Designing a nanobody against elongation factor 1-beta

The target is elongation factor 1-beta from the TACK group: MSKVLIRIRILPTETSVDLKELASRISTALKGIADVIRTVEEPIAFGLSALIVDLVMDEREGGTYDIEQTLSSVDGIGELDIVRVSLLSGA

The starting nanobody, numbered sequentially along its chain: QVQLQESGGGLVQAGGSLRLSCAASGGTSDILFMAWFRQAPGKAREFAAGILVNSDYTDYEDSVKGRFTISRDNAKNTMYLQMNSLKPEDTAVYYCAAAKDIEDGRVRYIELYDYWGKGTQVTVSS

Co-folded model of the target and the binder:
Amino acid sequence: MSKVLIRIRILPTETSVDLKELASRISTALKGIADVIRTVEEPIAFGLSALIVDLVMDEREGGTYDIEQTLSSVDGIGELDIVRVSLLSGA
Amino acid sequence: QVQLQESGGGLVQAGGSLRLSCAASGGTSDILFMAWFRQAPGKAREFAAGILVNSDYTDYEDSVKGRFTISRDNAKNTMYLQMNSLKPEDTAVYYCAAAKDIEDGRVRYIELYDYWGKGTQVTVSS
Repeated sequence: MSKVLIRIRILPTETSVDLKELASRISTALKGIADVIRTVEEPIAFGLSALIVDLVMDEREGGTYDIEQTLSSVDGIGELDIVRVSLLSGA
Repeated sequence: QVQLQESGGGLVQAGGSLRLSCAASGGTSDILFMAWFRQAPGKAREFAAGILVNSDYTDYEDSVKGRFTISRDNAKNTMYLQMNSLKPEDTAVYYCAAAKDIEDGRVRYIELYDYWGKGTQVTVSS
């Protein structure tokens, strides 16, 4: 089964959202669906940072939809964008 | 500044084993993928094995598959290459490489790697 790397960009609902706690909630919500392998806080403006999340899952139809649906109930997510989907390939 | 240091190379008889190490230091939290490349005398530097950081995903070039095992100790930021059943064809300088991004997922592409070690010589005698 091929693996895919999915990068998502998350804007918190407000500057007071603790991004480390948000990353933890995201990882917990995705258990059984995808592994979170890296999170990065990316400054956007004074006091506001985006959370960049790299995750890996098996390649399957509807995989990005499942990520979006699962994360839709996570408190603190204001916007979620799928930035990139990459098939992990030797060639 | 990420720095990569290989060790563990040497001379070994065909059929033998060696274990290479690559210690990463500096701003290593940005590294997403690590790999071993090798360069035989007079040949291009070519992918041998790679590993995704914080994941069990690995990739092996066909000629080493089943003989080489790549692994990583995330706490020490150190990648390993266990090389078993060595052949004279495995003689090369082995380079540790690290990439901050794998944009198109083509992990064997030498151009994706941002950081390189100086290499360690592996010599397999008949």

All structures and binding outcomes here are computed predictions, and none has been measured.

Suppose someone swaps in L52M in CDR2 and R106Q in CDR3. Is that a predicted upgrade? No, a downgrade. Methionine keeps leucine's contacts with target I37 and V56 and reaches target L88, while Q106 gives up arginine's faint touch on target S89 and A91. Binder S55 gains a hydrogen bond to target D35, but binder V107 and R108 lose theirs to the backbone of target S89 and G90. That loosening may be the cost, though either edit could cause it.

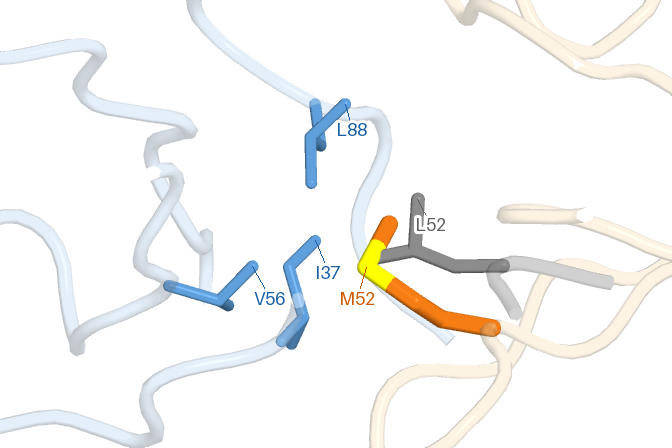
L52M beside target I37, V56 and L88, with the old side chain gray, the new one orange and target residues blue. Dashes in these pictures mark polar contacts in a single prediction; the text counts only contacts that most of the models share.

How does N54G, in CDR2, affect predicted binding? It impairs it. Asparagine rests against target I37 and hydrogen-bonds to its backbone, whereas glycine, with no side chain, hardly reaches it. Binder V107 and R108 again lose their hydrogen bonds, which suggests that CDR2 helps position CDR3.

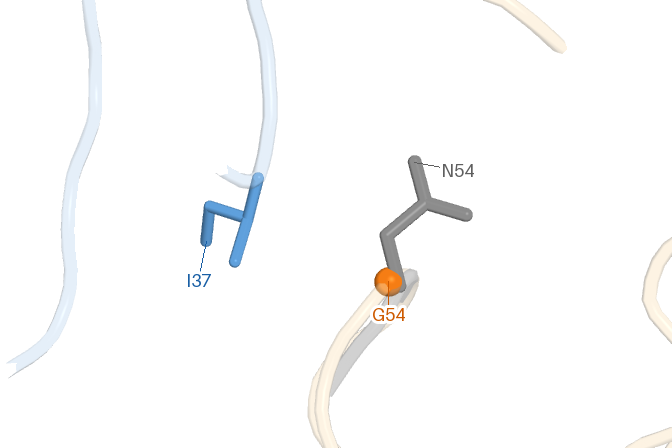
N54G beside target I37.

If the binder carries V53A in CDR2 and G105P in CDR3, is binding predicted to strengthen? No, to weaken. Position 53 only grazes target I37 either way. Proline keeps glycine's backbone bond to target S89 and adds contact with target S86 and L88. However, binder D101 loses its salt bridge to target R84, and binder R108 its bond to target G90. The rigid ring may distort the loop, but it is not tested alone.

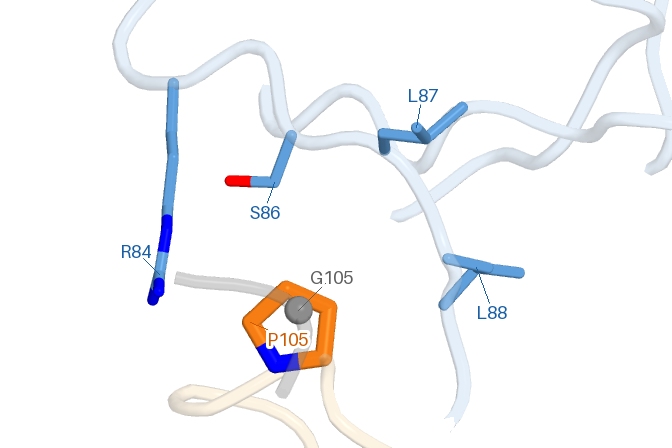
G105P near target R84, S86, L87 and L88.

Would L52F, with D104S in CDR3, be a predicted upgrade? No, another downgrade. Phenylalanine extends leucine's packing to target L88, and position 104 stays peripheral. Binder S55 bonds to target D35, and binder E103 pairs with target R7. In exchange, binder D101 loses its salt bridges to target R7 and R84, and binder D30 its backbone bond to target R38. The new contacts seem a poor substitute.

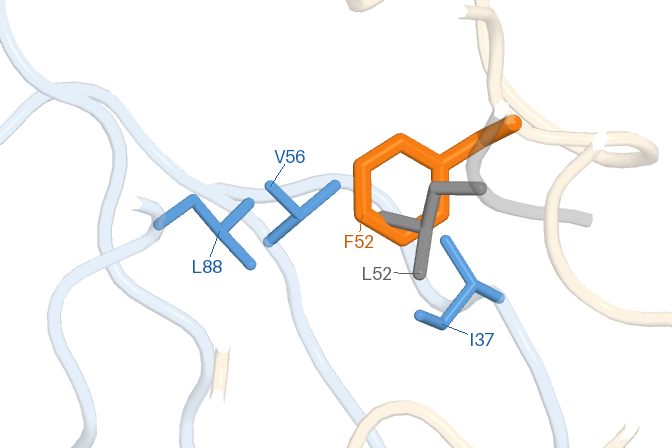
L52F beside target I37, V56 and L88.

What is the predicted outcome of N54G combined with E103I in CDR3? Binding is essentially unchanged, and the starting design remains the incumbent, the best so far. G54 again gives up the hydrogen bond to target I37. Isoleucine loses glutamate's packing on target R84 and its backbone bond to target S86, and binder G105, V107 and R108 lose their hydrogen bonds too. Since N54G alone does worse, E103I appears to compensate, in a way the contacts do not explain.

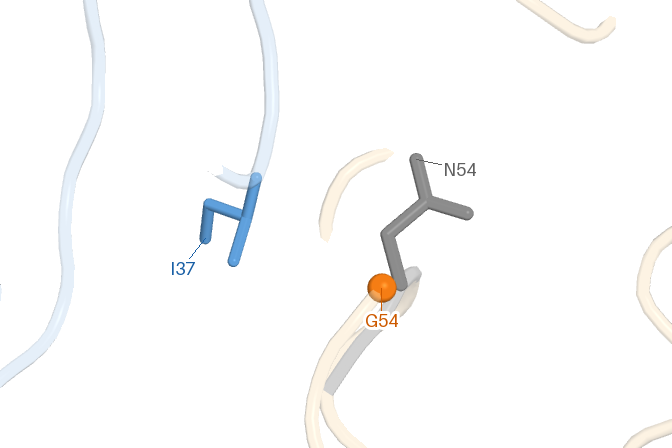
N54G and target I37.

If the binder carries L32I in CDR1 along with L52F, does predicted binding get stronger? No, it gets far weaker, and the model cannot place the binder reliably. In the incumbent, L32 lies against target L5, I37 and R38, and L52 against target I37 and V56. An earlier mutant with L52F still docks, so suspicion falls on isoleucine, which branches closer to the backbone than leucine does.

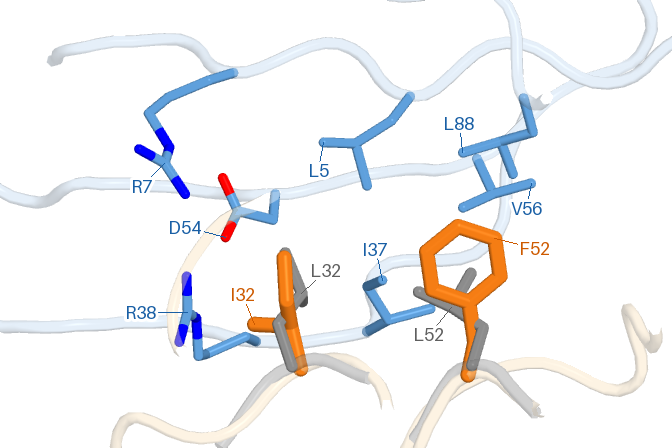
L32I and L52F, overlaid on the earlier design's pose, near target L5, I37, R38 and V56.

Suppose L32I comes with S55K in CDR2 instead. Is that a predicted upgrade? No, a large downgrade, again without a dependable pose. Binder S55 only brushes target I37, so there is little contact to lose there, although lysine adds bulk and charge. The shared edit is L32I, which hints that this spot needs the right shape as well as a hydrophobic side chain.

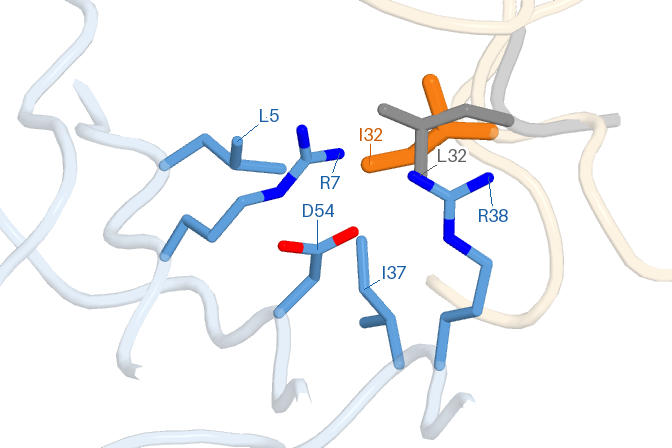
L32I near target L5, R7, I37, R38 and D54.

How do L32G and the CDR3 edit D101V affect predicted binding? They impair it severely, leaving no trustworthy complex. Glycine removes the side chain that covers target L5, I37 and R38. Valine removes the negative charge that pairs with target R7 and R84. Either loss could plausibly be enough.

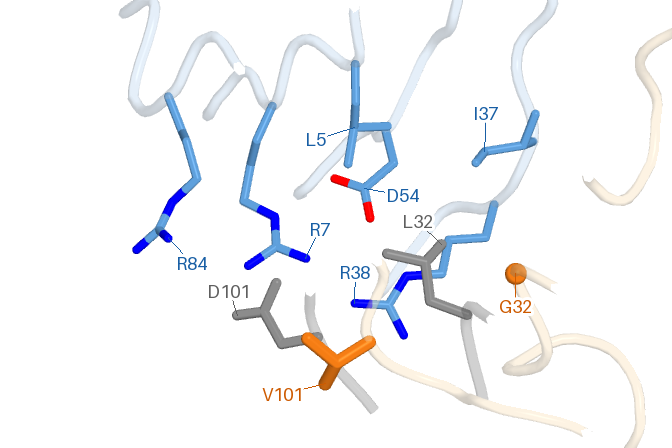
L32G and D101V among target L5, R7, I37, R38, D54 and R84.

With L32F and D104E, is binding predicted to get stronger? No, it weakens. Phenylalanine keeps leucine's partners and also meets target D54, while glutamate, like aspartate before it, only skims target S86 and L87. No lost contact explains the drop. Perhaps the ring is too bulky, or sits poorly beside an acidic side chain.

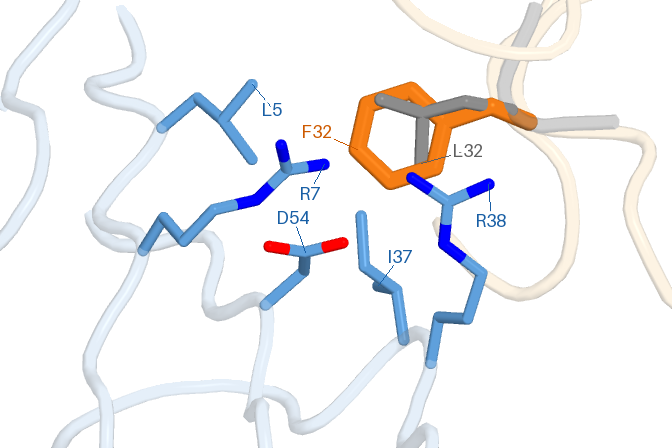
L32F near target L5, R7, I37, R38 and D54.

Suppose someone swaps in I102K and Y109P, both in CDR3. Is that a predicted upgrade? Yes, and this mutant becomes the incumbent. Lysine gives up isoleucine's packing on target L88 and only grazes target L5, R84 and S86. Proline lightly touches target A91, where tyrosine has no lasting contact. These contacts do not account for the gain. Proline may steady the loop, but the edits cannot be separated.

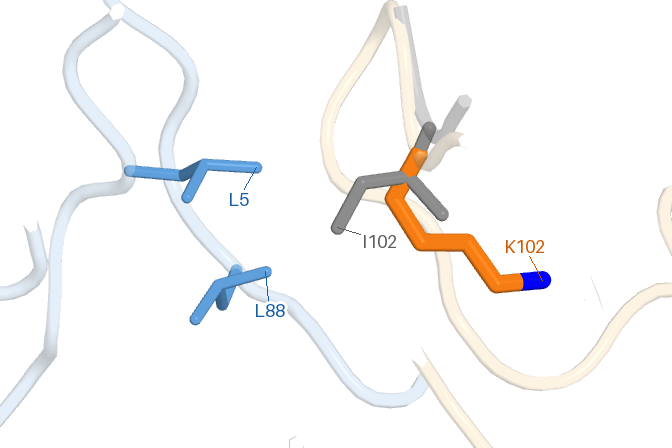
I102K beside target L5 and L88.

What does K100T, in CDR3, do to predicted binding? It impairs it. Binder position 100 hydrogen-bonds to target R38 through its backbone, and threonine keeps that bond, so the contacts offer no explanation. A residue branched close to the backbone may simply suit the loop less well.

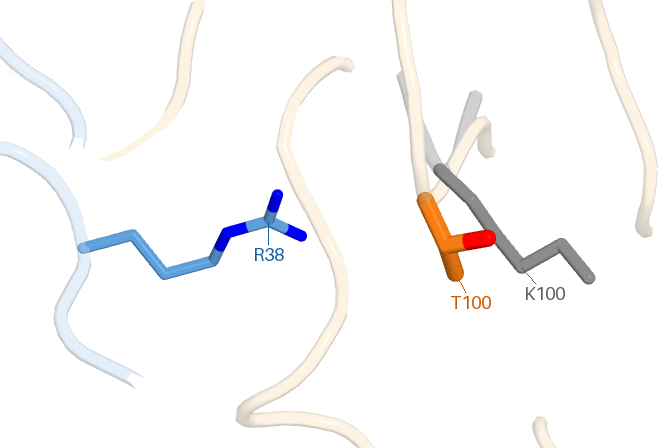
K100T beside target R38.

If the binder carries E103S and P109Y, is stronger binding expected? No, much weaker binding, with no reliable pose. In the incumbent, E103 leans on target R84 and bonds through its backbone to target S86, while P109 brushes target A91. The starting design docks with Y109, so that reversal is not ruinous in every setting. This mutant may lose loop support at both positions, but the cause is uncertain.

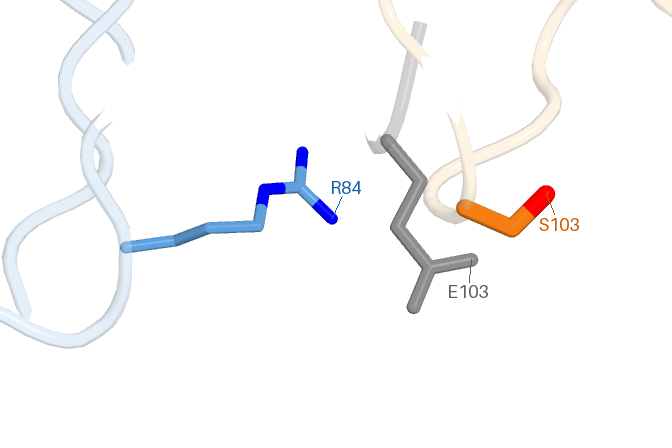
E103S, overlaid on the earlier design's pose, beside target R84.

Would L32R with D104Y be a predicted upgrade? No, a steep downgrade, and the model finds no convincing placement. Arginine brings a positive charge where leucine sits against target I37 and R38, a likely mismatch with both the hydrophobic residue and the positive one. Tyrosine adds bulk where aspartate only skims target S86 and L87, and could also contribute.

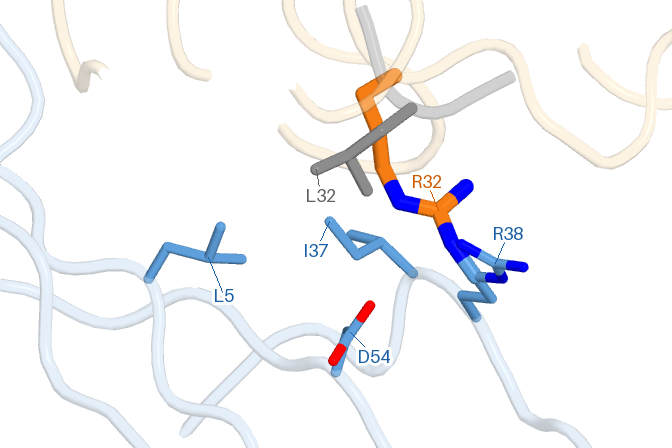
L32R near target L5, I37, R38 and D54.

How does the pair L32F and E103P fare in predicted binding? Binding is impaired. Phenylalanine adds target L5 and D54 to the incumbent leucine's contacts with target I37 and R38. Proline drops glutamate's packing on target R84 but keeps the backbone bond to target S86. Once again, a mutant that touches more of the target from position 32 comes out behind.

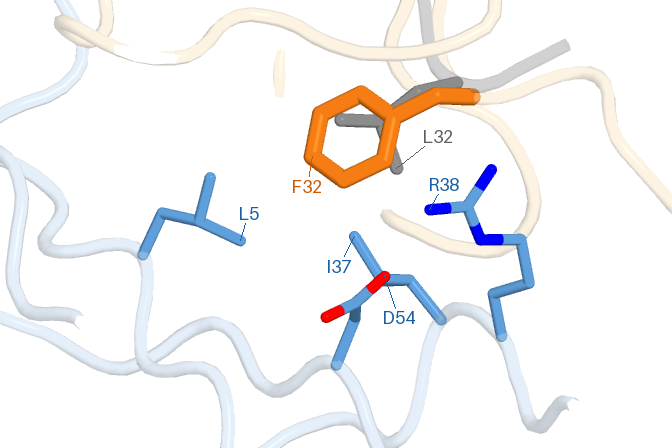
L32F with target L5, I37, R38 and D54.

If the binder carries E103P alone, does predicted binding get stronger? Yes, and this is the new incumbent. The backbone bond to target S86 survives, and the packing on target R84 proves dispensable. Proline restricts the backbone, so it may hold CDR3 in a shape that fits the target's strand. The comparison also identifies L32F as the harmful edit in the previous mutant.

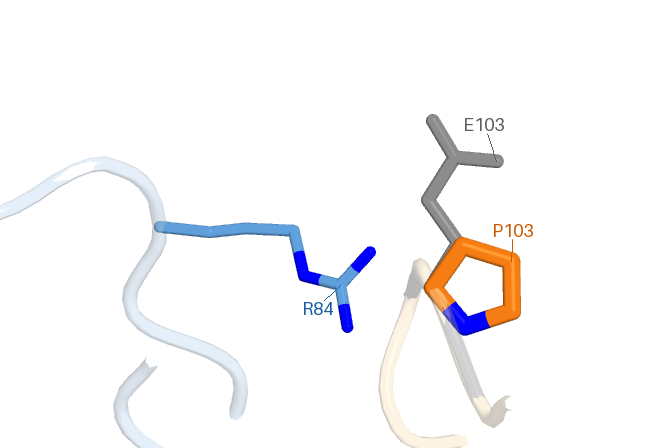
E103P beside target R84.

Suppose someone now swaps in S55G and K102I. Is that a predicted upgrade? Yes, and both edits carry forward. Isoleucine settles against target L5 and L88, a natural hydrophobic match where lysine makes only glancing contacts. Glycine drops serine's light touch on target I37 and V56, and CDR2 rearranges. Binder L52 reaches target L88, and binder N54 moves its hydrogen bond from target I37 to D35. Binder D56 loses a salt bridge to target K3 and ends up near the like-charged target D35. Better packing may outweigh those electrostatic costs, though neither edit can claim the gain alone.

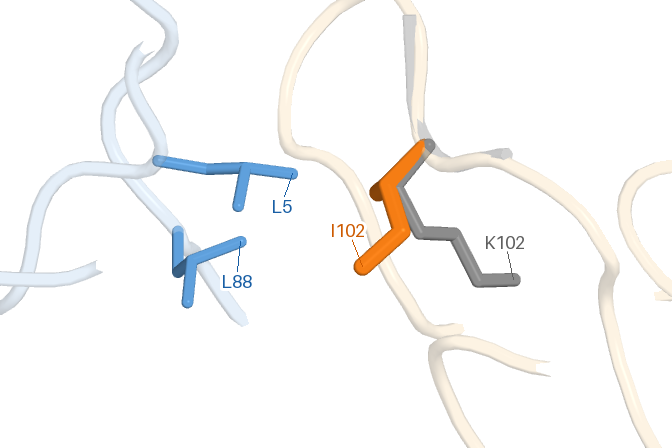
K102I beside target L5 and L88.

What is the predicted effect of L32S with L52G? Binding is badly impaired, and no credible pose remains. The incumbent's L32 covers target I37 and R38, and its L52 covers target I37, V56 and L88. A small polar serine and a bare glycine probably leave much of this hydrophobic surface unmatched.

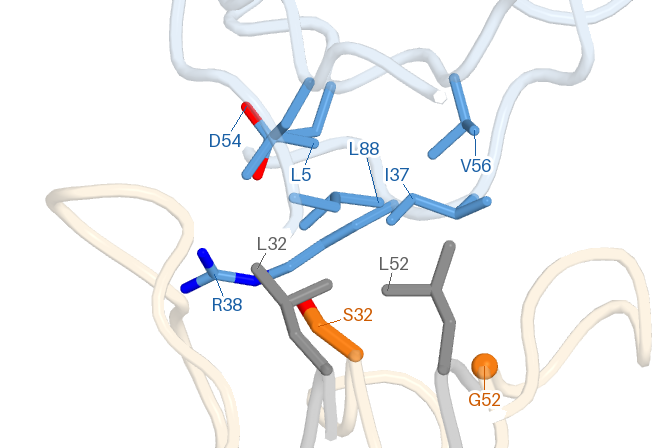
L32S and L52G among target L5, I37, R38, D54, V56 and L88.

If the binder carries Y57I in CDR2 and D101F, is binding predicted to strengthen? No, it weakens sharply, and the pose becomes uncertain. The incumbent's Y57 lies against target K3 and L88 and hydrogen-bonds to the backbone of target S89 and G90, a double role that isoleucine's side chain cannot play. Phenylalanine likewise cannot replace aspartate's salt bridges to target R7 and R84. How the damage divides between them is unknown.

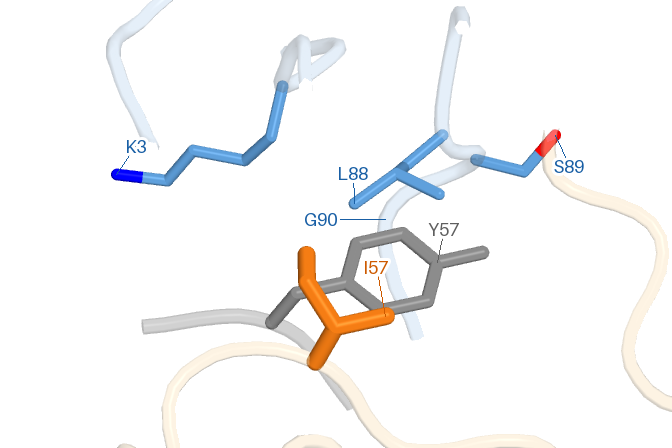
Y57I near target K3, L88, S89 and G90.

The best design overall is the incumbent from the S55G and K102I mutant. It differs from the start by S55G, E103P and Y109P, since position 102 has returned to isoleucine. It has a confidently modelled interface and is predicted to bind far better than the starting nanobody.

Its sequence is: QVQLQESGGGLVQAGGSLRLSCAASGGTSDILFMAWFRQAPGKAREFAAGILVNGDYTDYEDSVKGRFTISRDNAKNTMYLQMNSLKPEDTAVYYCAAAKDIPDGRVRPIELYDYWGKGTQVTVSS

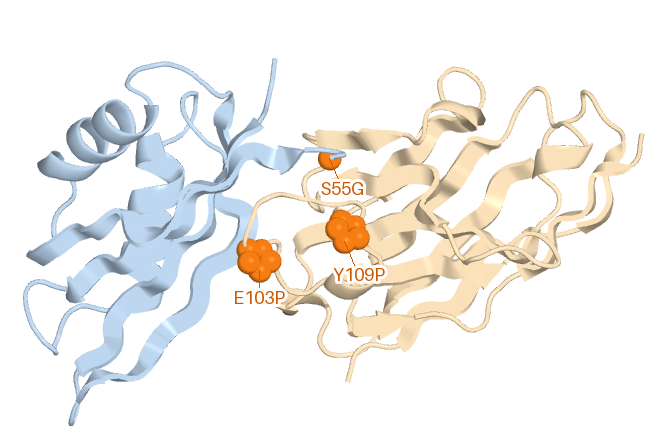
The final complex, with the target pale blue, the binder pale orange and side chains that differ from the start as orange spheres.

So what does this target want? The predictions favor hydrophobic side chains of the right size over the strands bearing target L5, I37, V56 and L88. Binder L32, L52 and I102 supply them, with Y57 adding an aromatic ring and hydrogen bonds to the target's backbone. Around that patch, the predictions favor an acidic residue at binder 101 facing target R7 and R84, and asparagine at binder 54, which can bond to target D35 or the backbone of I37.

Backbone bonds carry much of the rest: binder D30 and K100 to target R38, binder P103 to target S86, and binder G105 and V107 to target S89. Binder R106 and R108 bond to the target's tail at A91 and G90. Proline is favored at binder 103 and accompanies a predicted gain at 109, but the mutant with proline at 105 falls behind.

The predictions argue against threonine at binder 100 and against replacing L32, since every mutant that does so fares worse. Changes to L52 or D101 also look risky, though they are only tested alongside other edits. Extra contact is no guarantee of better predicted binding, especially when it comes at the expense of CDR3's salt bridges and backbone bonds.